# Mutating a minibinder against a polymerase beta nucleotidyltransferase domain-containing protein

The target was a polymerase beta nucleotidyltransferase domain-containing protein from Actinomycetota, possibly a single domain of it.

Target sequence: MTALAEASLTLKERQVLDLLVPELRNVFGPRLRSVWLYGSRARGETPHAESDVDLLVVLDRRSMDEDHRVYDVVWNSAEEVGASPVFFSTLVYDVDRIAQRREIRSFFIQEVDRDKIVLYGEA

Starting minibinder: SLLLRFLSELLRRTKRSNLSRRQKKALERKLRRAERKVRKFARDDDADEDEVEDFLRRVAGLVAIAARLLGKDYYYFVNYVLSYFI

The two are predicted to dock like this:
Amino acid sequence: MTALAEASLTLKERQVLDLLVPELRNVFGPRLRSVWLYGSRARGETPHAESDVDLLVVLDRRSMDEDHRVYDVVWNSAEEVGASPVFFSTLVYDVDRIAQRREIRSFFIQEVDRDKIVLYGEA
Amino acid sequence: SLLLRFLSELLRRTKRSNLSRRQKKALERKLRRAERKVRKFARDDDADEDEVEDFLRRVAGLVAIAARLLGKDYYYFVNYVLSYFI
């Protein structure tokens, strides 16, 4: 199945993801647990002019500095392709936060788990 | 609130920036939406703390992008938002 092929991403947006995921792996190594595409783009909805590419990055542990490194990778990847970084919305969780949100059946994490496309790592 | 003041400041800088029309429109819309939600949470005594945390994590990402687009280092503000949930 090619769930990513059915996502409502433009060519530039796909190119950004093709750079972004390997660079996150380079920066974080085994500490990078997952990268997920979620939201309307993962559902294949027709994007409106201001809809975002929604990304969730999961690290084994996070700090303020590591969050900034994630944001830098997203920014640099978009700029390299010539895409606008403003349309990439990035959320950073650690594995403990993911587990806690699933345990309490958070509405948000249930929607993510239902719709997400795994770009890297664990579901 | 301090968060509302920062969002308002980013909005003002966005309006007078050299960003493209498309970037300005997108960023202004996101900043206004964030302001509305901050005000909603401030009025809602029963706001779910986990929902507020998820929102603030999203605001941190928004501020990180906005600061970079505006050529400003808002590093300490991003850290302030993140400190609620680290």
């Amino acid at each position: 199945m090619t769930a990513l092929a059915e996502a409502s991403l433009t060519l530039k947006e796909r190119q950004v993801l093709d750079l972004l995921v390997p660079e996150l792996r380079n920066v974080f190594g085994p500490r990078l647990r997952s990268v997920w595409l979620y939201g309307s783009r993962a559902r294949g909805e027709t994007p409106h002019a201001e809809s975002d590419v929604d990304l969730l990055v999961v690290l084994d542990r996070r700090s303020m500095d590591e969050d900034h490194r994630v944001y830098d990778v997203v920014w640099n990847s978009a700029e390299e392709v010539g895409a606008s970084p403003v349309f990439f919305s990035t959320l950073v969780y650690d594995v403990d936060r993911i587990a806690q949100r699933r345990e309490i059946r958070s509405f948000f994490i249930q929607e993510v788990d239902r719709d997400k496309i795994v770009l890297y790592g664990e579901a | 609130s301090l968060l509302l003041r920062f969002l308002s400041e980013l909005l003002r800088r966005t309006k007078r920036s050299n960003l493209s029309r498309r970037q300005k429109k997108a960023l202004e819309r996101k900043l206004r939406r964030a302001e509305r939600k901050v005000r909603k949470f401030a009025r809602d005594d029963d706001a779910d703390e986990d929902e507020v945390e998820d929102f603030l994590r999203r605001v941190a990402g928004l501020v990180a992008i906005a600061a970079r687009l505006l050529g400003k280092d808002y590093y300490y503000f991003v850290n302030y938002v993140l400190s609620y949930f680290i």

Every structure and every effect on binding described here was computed, and none was measured in an experiment.

Design 1. Given p.Glu53Ala/p.Arg57Phe, predicted binding stayed about level with the baseline, the best design so far and at this point the starting binder. Both positions lay in the binder's helix 3. Ala53 gave up a salt bridge to target Arg97. Phe57 lost a hydrogen bond to the backbone of target Val92, but it removed a positive charge from beside target Arg62 and Arg97 and packed against both. Gains and losses may have cancelled, and the starting binder was kept.

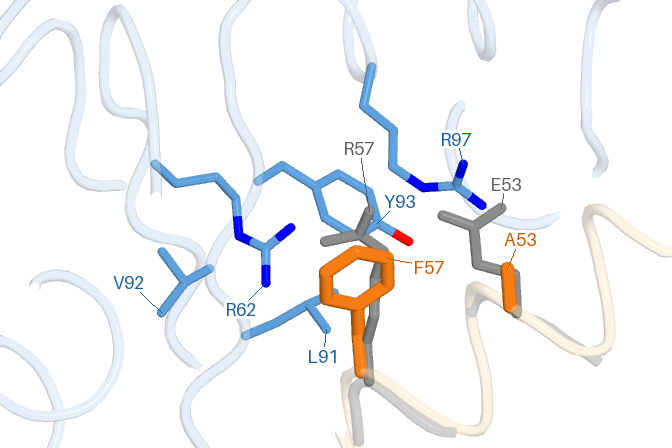
The p.Glu53Ala/p.Arg57Phe sites near target Arg62, Tyr93 and Arg97, with old side chains in gray, new ones in orange and target residues in blue. In every panel, a dashed line is a polar contact in that particular model; the text goes by what most predictions agree on, which may be fewer bonds.

Design 2. Per the model, binding after p.Lys25Arg/p.Glu51Thr moved neither up nor down to any real degree. In helix 2, Arg25 formed a salt bridge with target Glu50, where the lysine had made no lasting contact. Position 51 had no stable partner before or after. The new bridge perhaps added little because binder Arg29 already paired with Glu50. Neither mutation was retained.

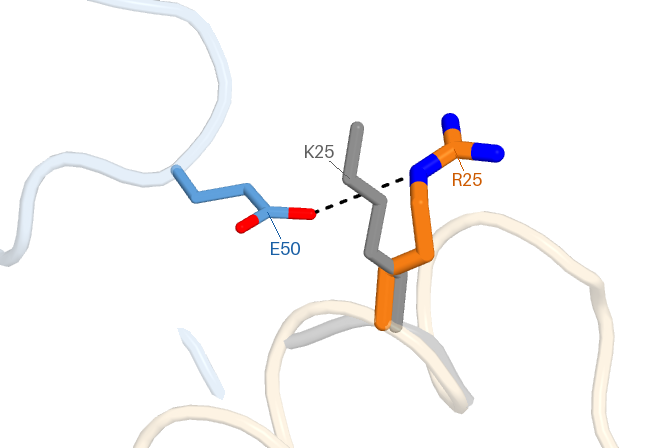
The p.Lys25Arg site with target Glu50.

Design 3. For p.Lys30Gly/p.Glu53Gln, the model expected binding to fall steeply. Lys30, in helix 2, had formed a salt bridge with target Asp52 and a hydrogen bond to the backbone of target Val86, and glycine kept neither. Gln53 reduced the salt bridge with target Arg97 to a hydrogen bond. The binder shifted, bringing its Arg33 to Asp52. Since design 1 had tolerated losing Glu53, the missing lysine was the likelier cause. The pair was discarded.

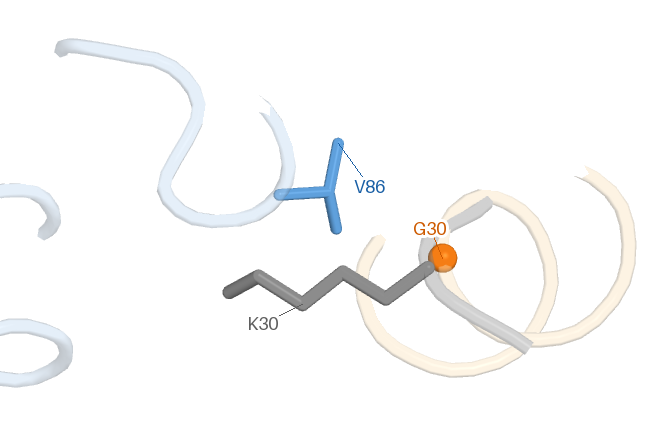
The p.Lys30Gly site with target Val86, the old binder laid onto the new pose.

Design 4. Note on p.Arg22Glu/p.Leu82Gln: predicted binding stayed roughly put. Glu22 in helix 2 only grazed target Phe87, against which the arginine had rested. In helix 4, Gln82 preserved the leucine's packing on target Met64 and exchanged its packing on target Asp67 for a hydrogen bond. A neutral amide seemed acceptable between these nonpolar and acidic neighbours, but the baseline stood.

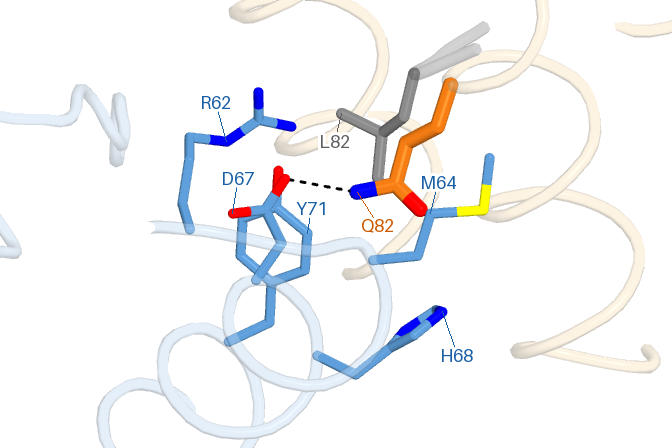
The p.Leu82Gln site among target residues including Met64, Asp67 and His68.

Design 5. Predicted binding to the target, given p.Lys30Ile/p.Ser83His, dropped sharply. No reliable bound arrangement emerged, so the new contacts could not be read. Ser83, in helix 4, had only brushed target Met64, whereas isoleucine could not supply the charge that Lys30 had offered target Asp52. Suspicion again fell on position 30, and the design was set aside.

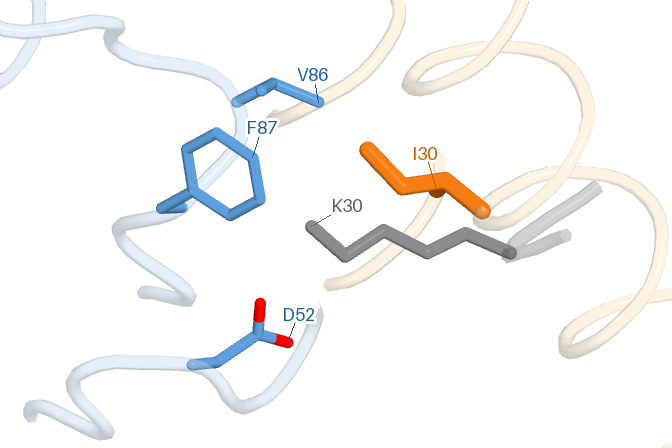
The p.Lys30Ile site with target Asp52, Val86 and Phe87, the variant laid onto the earlier design's pose.

Design 6. Per the model, binding after p.Arg29His/p.Lys30Ser moved far below the baseline. Here too the binder's placement was uncertain. Arg29 and Lys30 had paired with target Glu50 and Asp52, respectively. Histidine is mostly neutral and serine is short and uncharged, so helix 2 presumably lost its hold on this acidic loop. Neither mutation went forward.

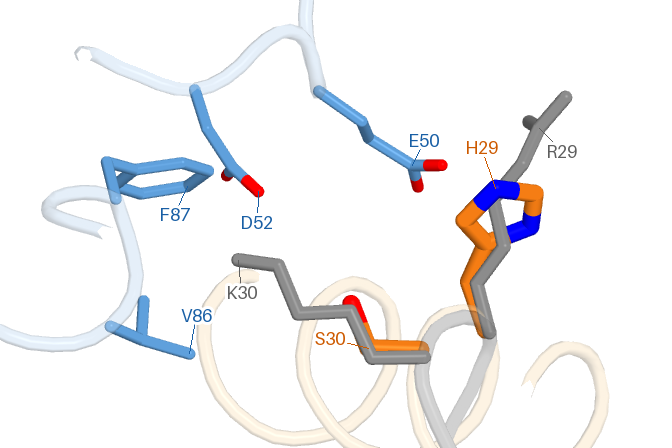
The p.Arg29His/p.Lys30Ser sites with target Glu50, Asp52, Val86 and Phe87, the variant laid onto the earlier design's pose.

Design 7. For p.Lys30Leu/p.Asp54Tyr, the model expected binding to fall heavily. Asp54, in helix 3, had formed salt bridges with target Arg97 and Arg101 and a hydrogen bond with target Tyr93. The binder now adopted a different pose, in which neither Leu30 nor Tyr54 held any lasting contact. Removing charge pairs from two helices at once probably left too little to orient it. The baseline remained.

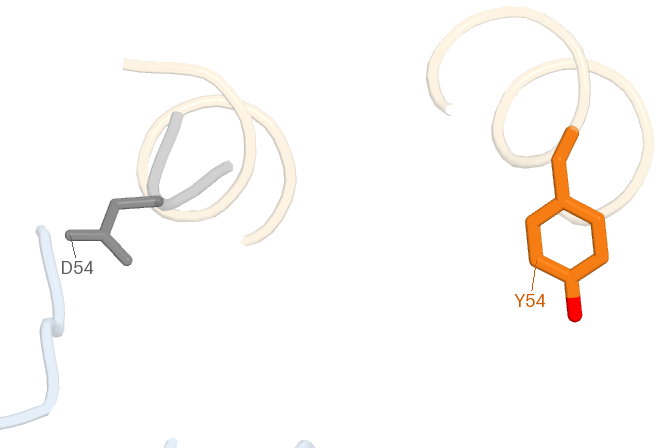
The p.Asp54Tyr site, the old binder laid onto the new pose, with no target residue close enough to be drawn.

Design 8. Note on p.Lys30Leu/p.Asp50Asn: predicted binding went down. Leu30 again found no stable partner. In helix 3, Asp50 had bridged to target Arg97 and Arg101, whereas uncharged Asn50 merely skimmed target Ile104. The binder shifted and its Glu53 picked up Arg101, which may have made this loss milder than that of design 7. The pair was rejected.

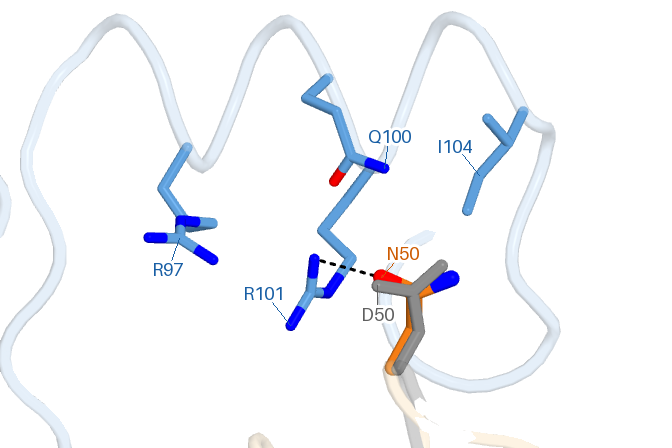
The p.Asp50Asn site with target Arg97, Gln100, Arg101 and Ile104.

Design 9. Predicted binding, given p.Ile65Tyr/p.Leu82Ile, dropped a long way. Tyr65 in helix 3 kept the isoleucine's packing on target Pro85 and Val86 and added target Trp75. However, helix 2 lost contacts through Arg22, Gln23 and Leu27, as though the ring had wedged it away. Ile82, branched close to the backbone, left target Asp67 and scarcely reached target Met64. Either change could have contributed, and neither was kept.

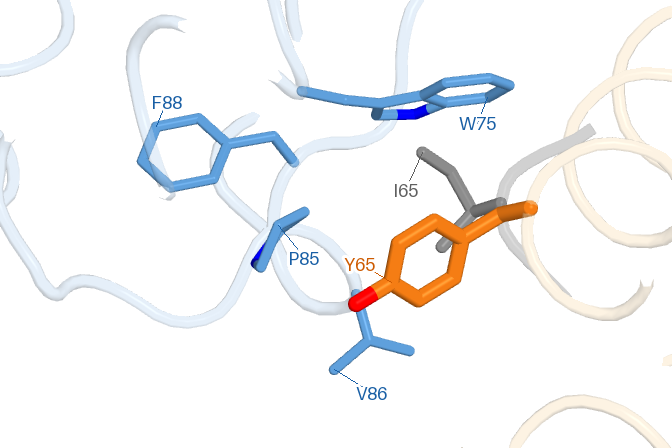
The p.Ile65Tyr site with target Trp75, Pro85, Val86 and Phe88.

Design 10. Per the model, binding after p.Gln23Glu/p.Tyr75Arg moved upward from the baseline. Glu23 in helix 2 retained the hydrogen bond to target Ser84 and now also packed against Ser84 and Val86, although binder Ala26 and Leu27 lost their packing on that valine. Arg75 in helix 4 rested on target His68, as the tyrosine had. A carboxylate accepts hydrogen bonds well, which may have helped at Ser84, but the contacts did not settle which mutation mattered. This design became the baseline.

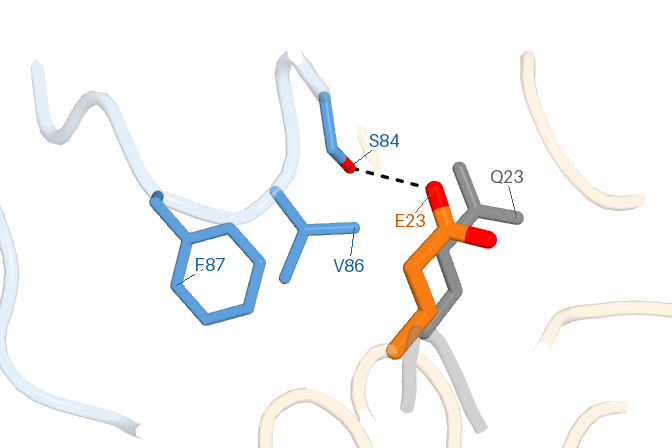
The p.Gln23Glu site with target Ser84, Val86 and Phe87.

Design 11. For p.Ile65Phe/p.Asn79Ile, the model expected binding to fall markedly. Phe65 reached beyond target Trp75 and Pro85 to Tyr71, Val74 and Phe88. In helix 4, Ile79 still packed on target Met64 but could not make the asparagine's hydrogen bond to target His68. That loss, or crowding by the ring, may have outweighed the wider packing. As in design 9, an aromatic at position 65 touched more of the target in a design that fared worse. Design 10 remained the baseline.

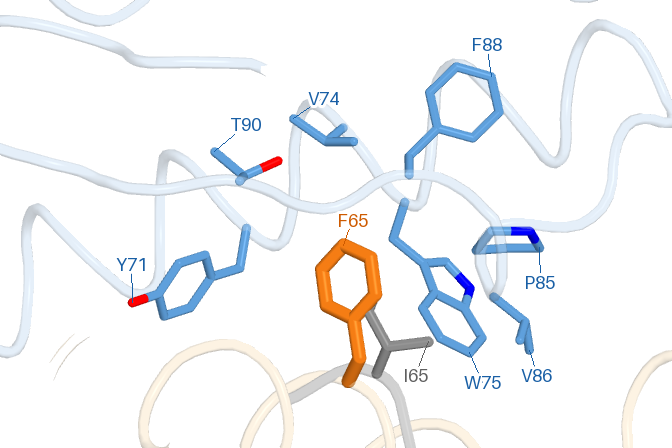
The p.Ile65Phe site among target residues including Tyr71, Val74, Trp75, Pro85 and Phe88.

Design 12. Note on p.Lys30Met/p.Arg75Ser: predicted binding went far down. Methionine resembles lysine in length but has no charge, and Met30 packed on target Val86 without the backbone hydrogen bond or the salt bridge to target Asp52. Ser75, probably too short, lost hold of target His68. The result suggested that shape alone was insufficient at position 30, though the serine may have shared the blame. Both were dropped.

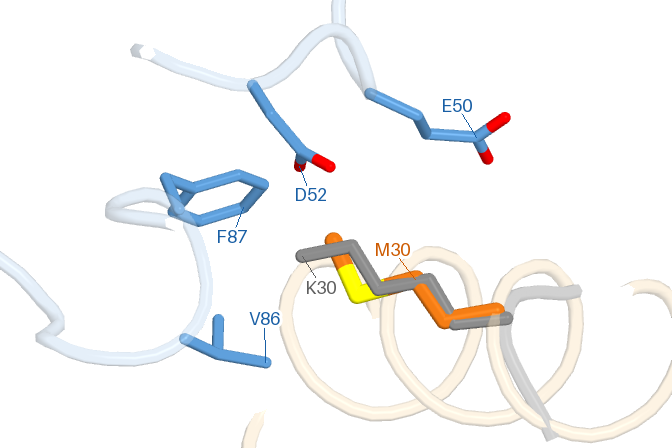
The p.Lys30Met site with target Glu50, Asp52, Val86 and Phe87.

Design 13. Predicted binding, given p.Asp54Asn/p.Leu82Glu, declined. Asn54 kept the hydrogen bond to target Tyr93 and gained packing on target Phe108, but forfeited the salt bridge to target Arg97. Glu82 still lay against target Met64 while placing a negative charge beside target Asp67, where neutral glutamine had been tolerated in design 4. Both mutations plausibly worsened the charge match, and the baseline was unchanged.

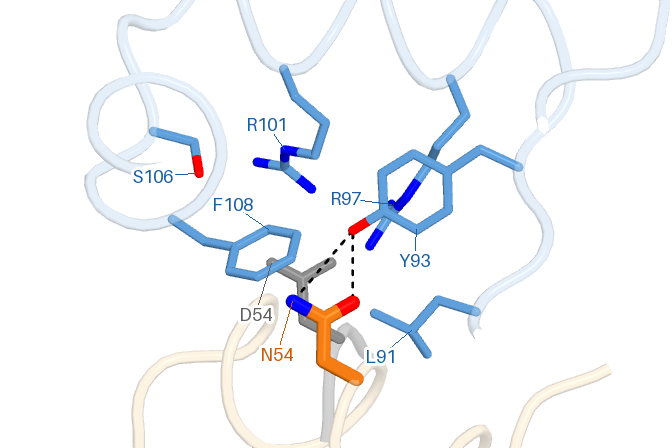
The p.Asp54Asn site among target residues including Tyr93, Arg97, Arg101 and Phe108.

Design 14. Per the model, binding after p.Tyr74Leu/p.Asn79Asp moved below the baseline. In helix 4, Tyr74 had hydrogen-bonded to target Asp72, whereas Leu74, lacking a hydroxyl, made no stable contact. Asp79 preserved the asparagine's contacts with target Met64 and His68. The lost hydrogen bond was the more visible cost, although an added negative charge facing a helix that bore target Asp67 and Asp72 might also have hurt. The pair was not adopted.

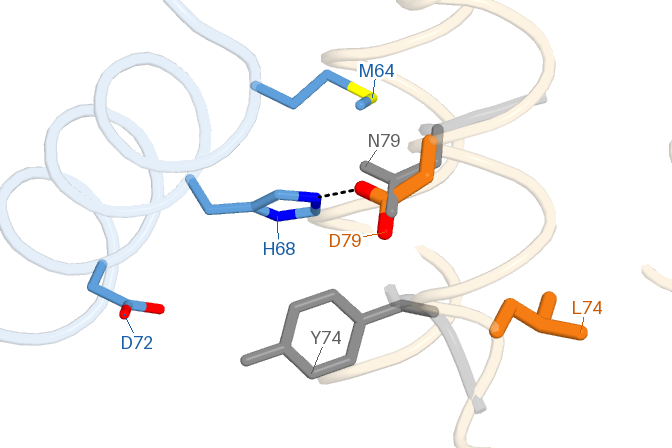
The p.Tyr74Leu/p.Asn79Asp sites with target Met64, His68 and Asp72.

Design 15. For p.Ala64Phe/p.Arg68Lys, the model expected binding to rise. In helix 3, Ala64 had touched only target Tyr71, while Phe64 spread across target Tyr71, Asp72 and Trp75. Lys68 retained the arginine's salt bridge to Asp72 and its packing on Trp75. The ring filling space beside two target aromatics was therefore the more plausible source of the gain. Both mutations joined those of design 10 in a new baseline.

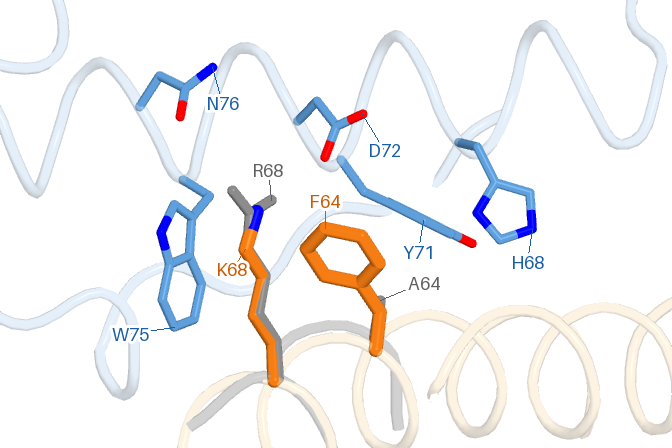
The p.Ala64Phe/p.Arg68Lys sites among target residues including Tyr71, Asp72 and Trp75.

Design 16. Note on p.Lys30Ile/p.Arg57Leu: predicted binding went down steeply. Ile30 hardly touched target Val86 and lost the lysine's polar contacts. Leu57 packed on target Tyr93 and Arg97, removing the like-charge clash along with the hydrogen bond to the backbone of target Val92. Because design 1 had tolerated a nonpolar residue at position 57, position 30 was again the likelier cause. Design 15 stayed as the baseline.

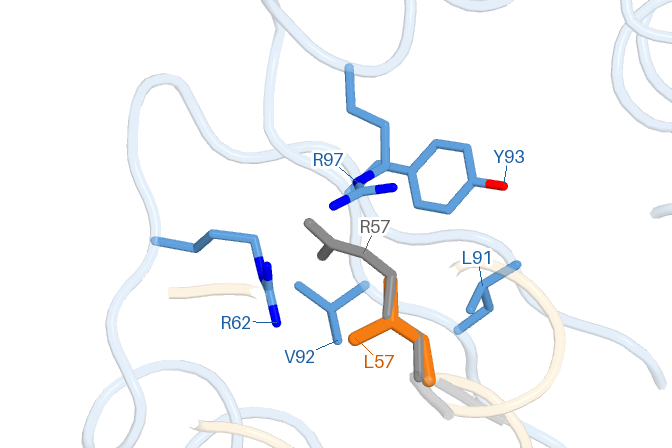
The p.Arg57Leu site with target Arg62, Leu91, Val92, Tyr93 and Arg97.

Design 17. Predicted binding, given p.Glu23Tyr/p.Leu69Met, dropped. Tyr23 still leaned on target Ser84 but lost the hydrogen bond to it and the packing on target Val86. Met69, in helix 3, packed on target Trp75 just as the leucine had. This pointed toward position 23, where both glutamine and glutamate had hydrogen-bonded to the serine. Neither mutation was carried forward.

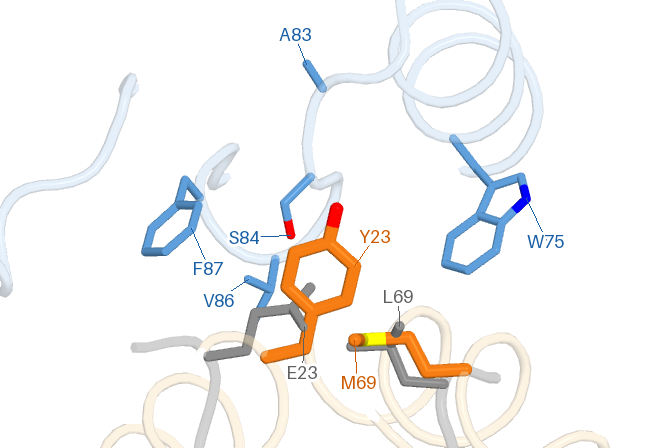
The p.Glu23Tyr/p.Leu69Met sites among target residues including Trp75, Ser84 and Val86.

Design 18. Per the model, binding after p.Phe64Tyr/p.Lys68Arg moved upward from the baseline. Tyr64 kept the packing on target Tyr71 and Trp75 and added a hydrogen bond to target Asp72, presumably through its hydroxyl. The restored Arg68 made the same contacts as the lysine. This design differed from design 10 only by tyrosine in place of Ala64, so its advantage over that design belonged to the tyrosine, although the step from design 15 could have involved either mutation. It became the baseline.

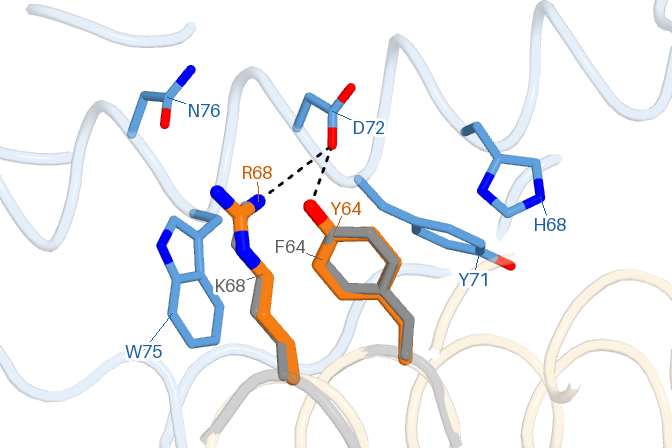
The p.Phe64Tyr/p.Lys68Arg sites among target residues including Tyr71, Asp72 and Trp75.

Design 18 was the best overall. It differed from the start by p.Gln23Glu/p.Ala64Tyr/p.Tyr75Arg, its interface was modelled with confidence, and its predicted binding was far better than that of the starting binder.

Final minibinder: SLLLRFLSELLRRTKRSNLSRREKKALERKLRRAERKVRKFARDDDADEDEVEDFLRRVAGLVYIAARLLGKDYRYFVNYVLSYFI

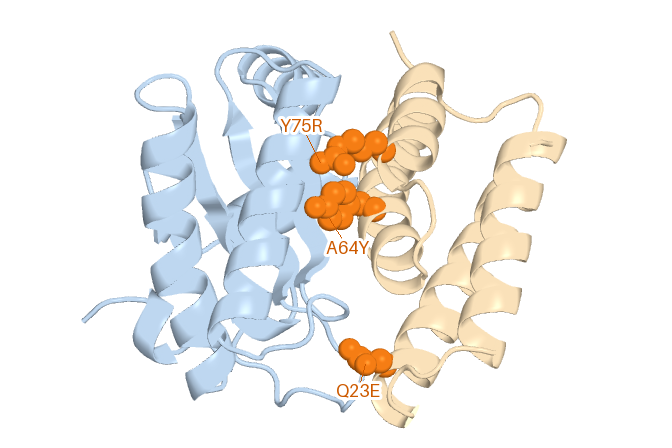
The whole final complex, with the target in pale blue, the binder in pale orange and the side chains that differ from the start as orange spheres.

Taken together, the predictions favored matching the target's charges at two sites. Binder Lys25, Arg29 and especially Lys30 met the acidic loop at target Glu50 and Asp52. Every design lacking Lys30 fared worse, although each also carried a second mutation. Binder Asp50 and Asp54 met target Arg97 and Arg101, and designs that neutralized either also declined, while Glu53 and Arg57 appeared more replaceable.

Around target Tyr71, Asp72 and Trp75, the predictions favored an aromatic at binder position 64, preferably tyrosine, with a compact isoleucine at 65 and a positive side chain at 68. They also favored a hydrogen-bonding residue such as Glu23 toward target Ser84, and Arg75, Asn79 and Leu82 in helix 4 along target Met64, Asp67 and His68. On the evidence of paired mutations, the changes to avoid were an uncharged residue at binder position 30, loss of the acids at 50 and 54, a ring at 65, and a negative charge at 82 beside target Asp67.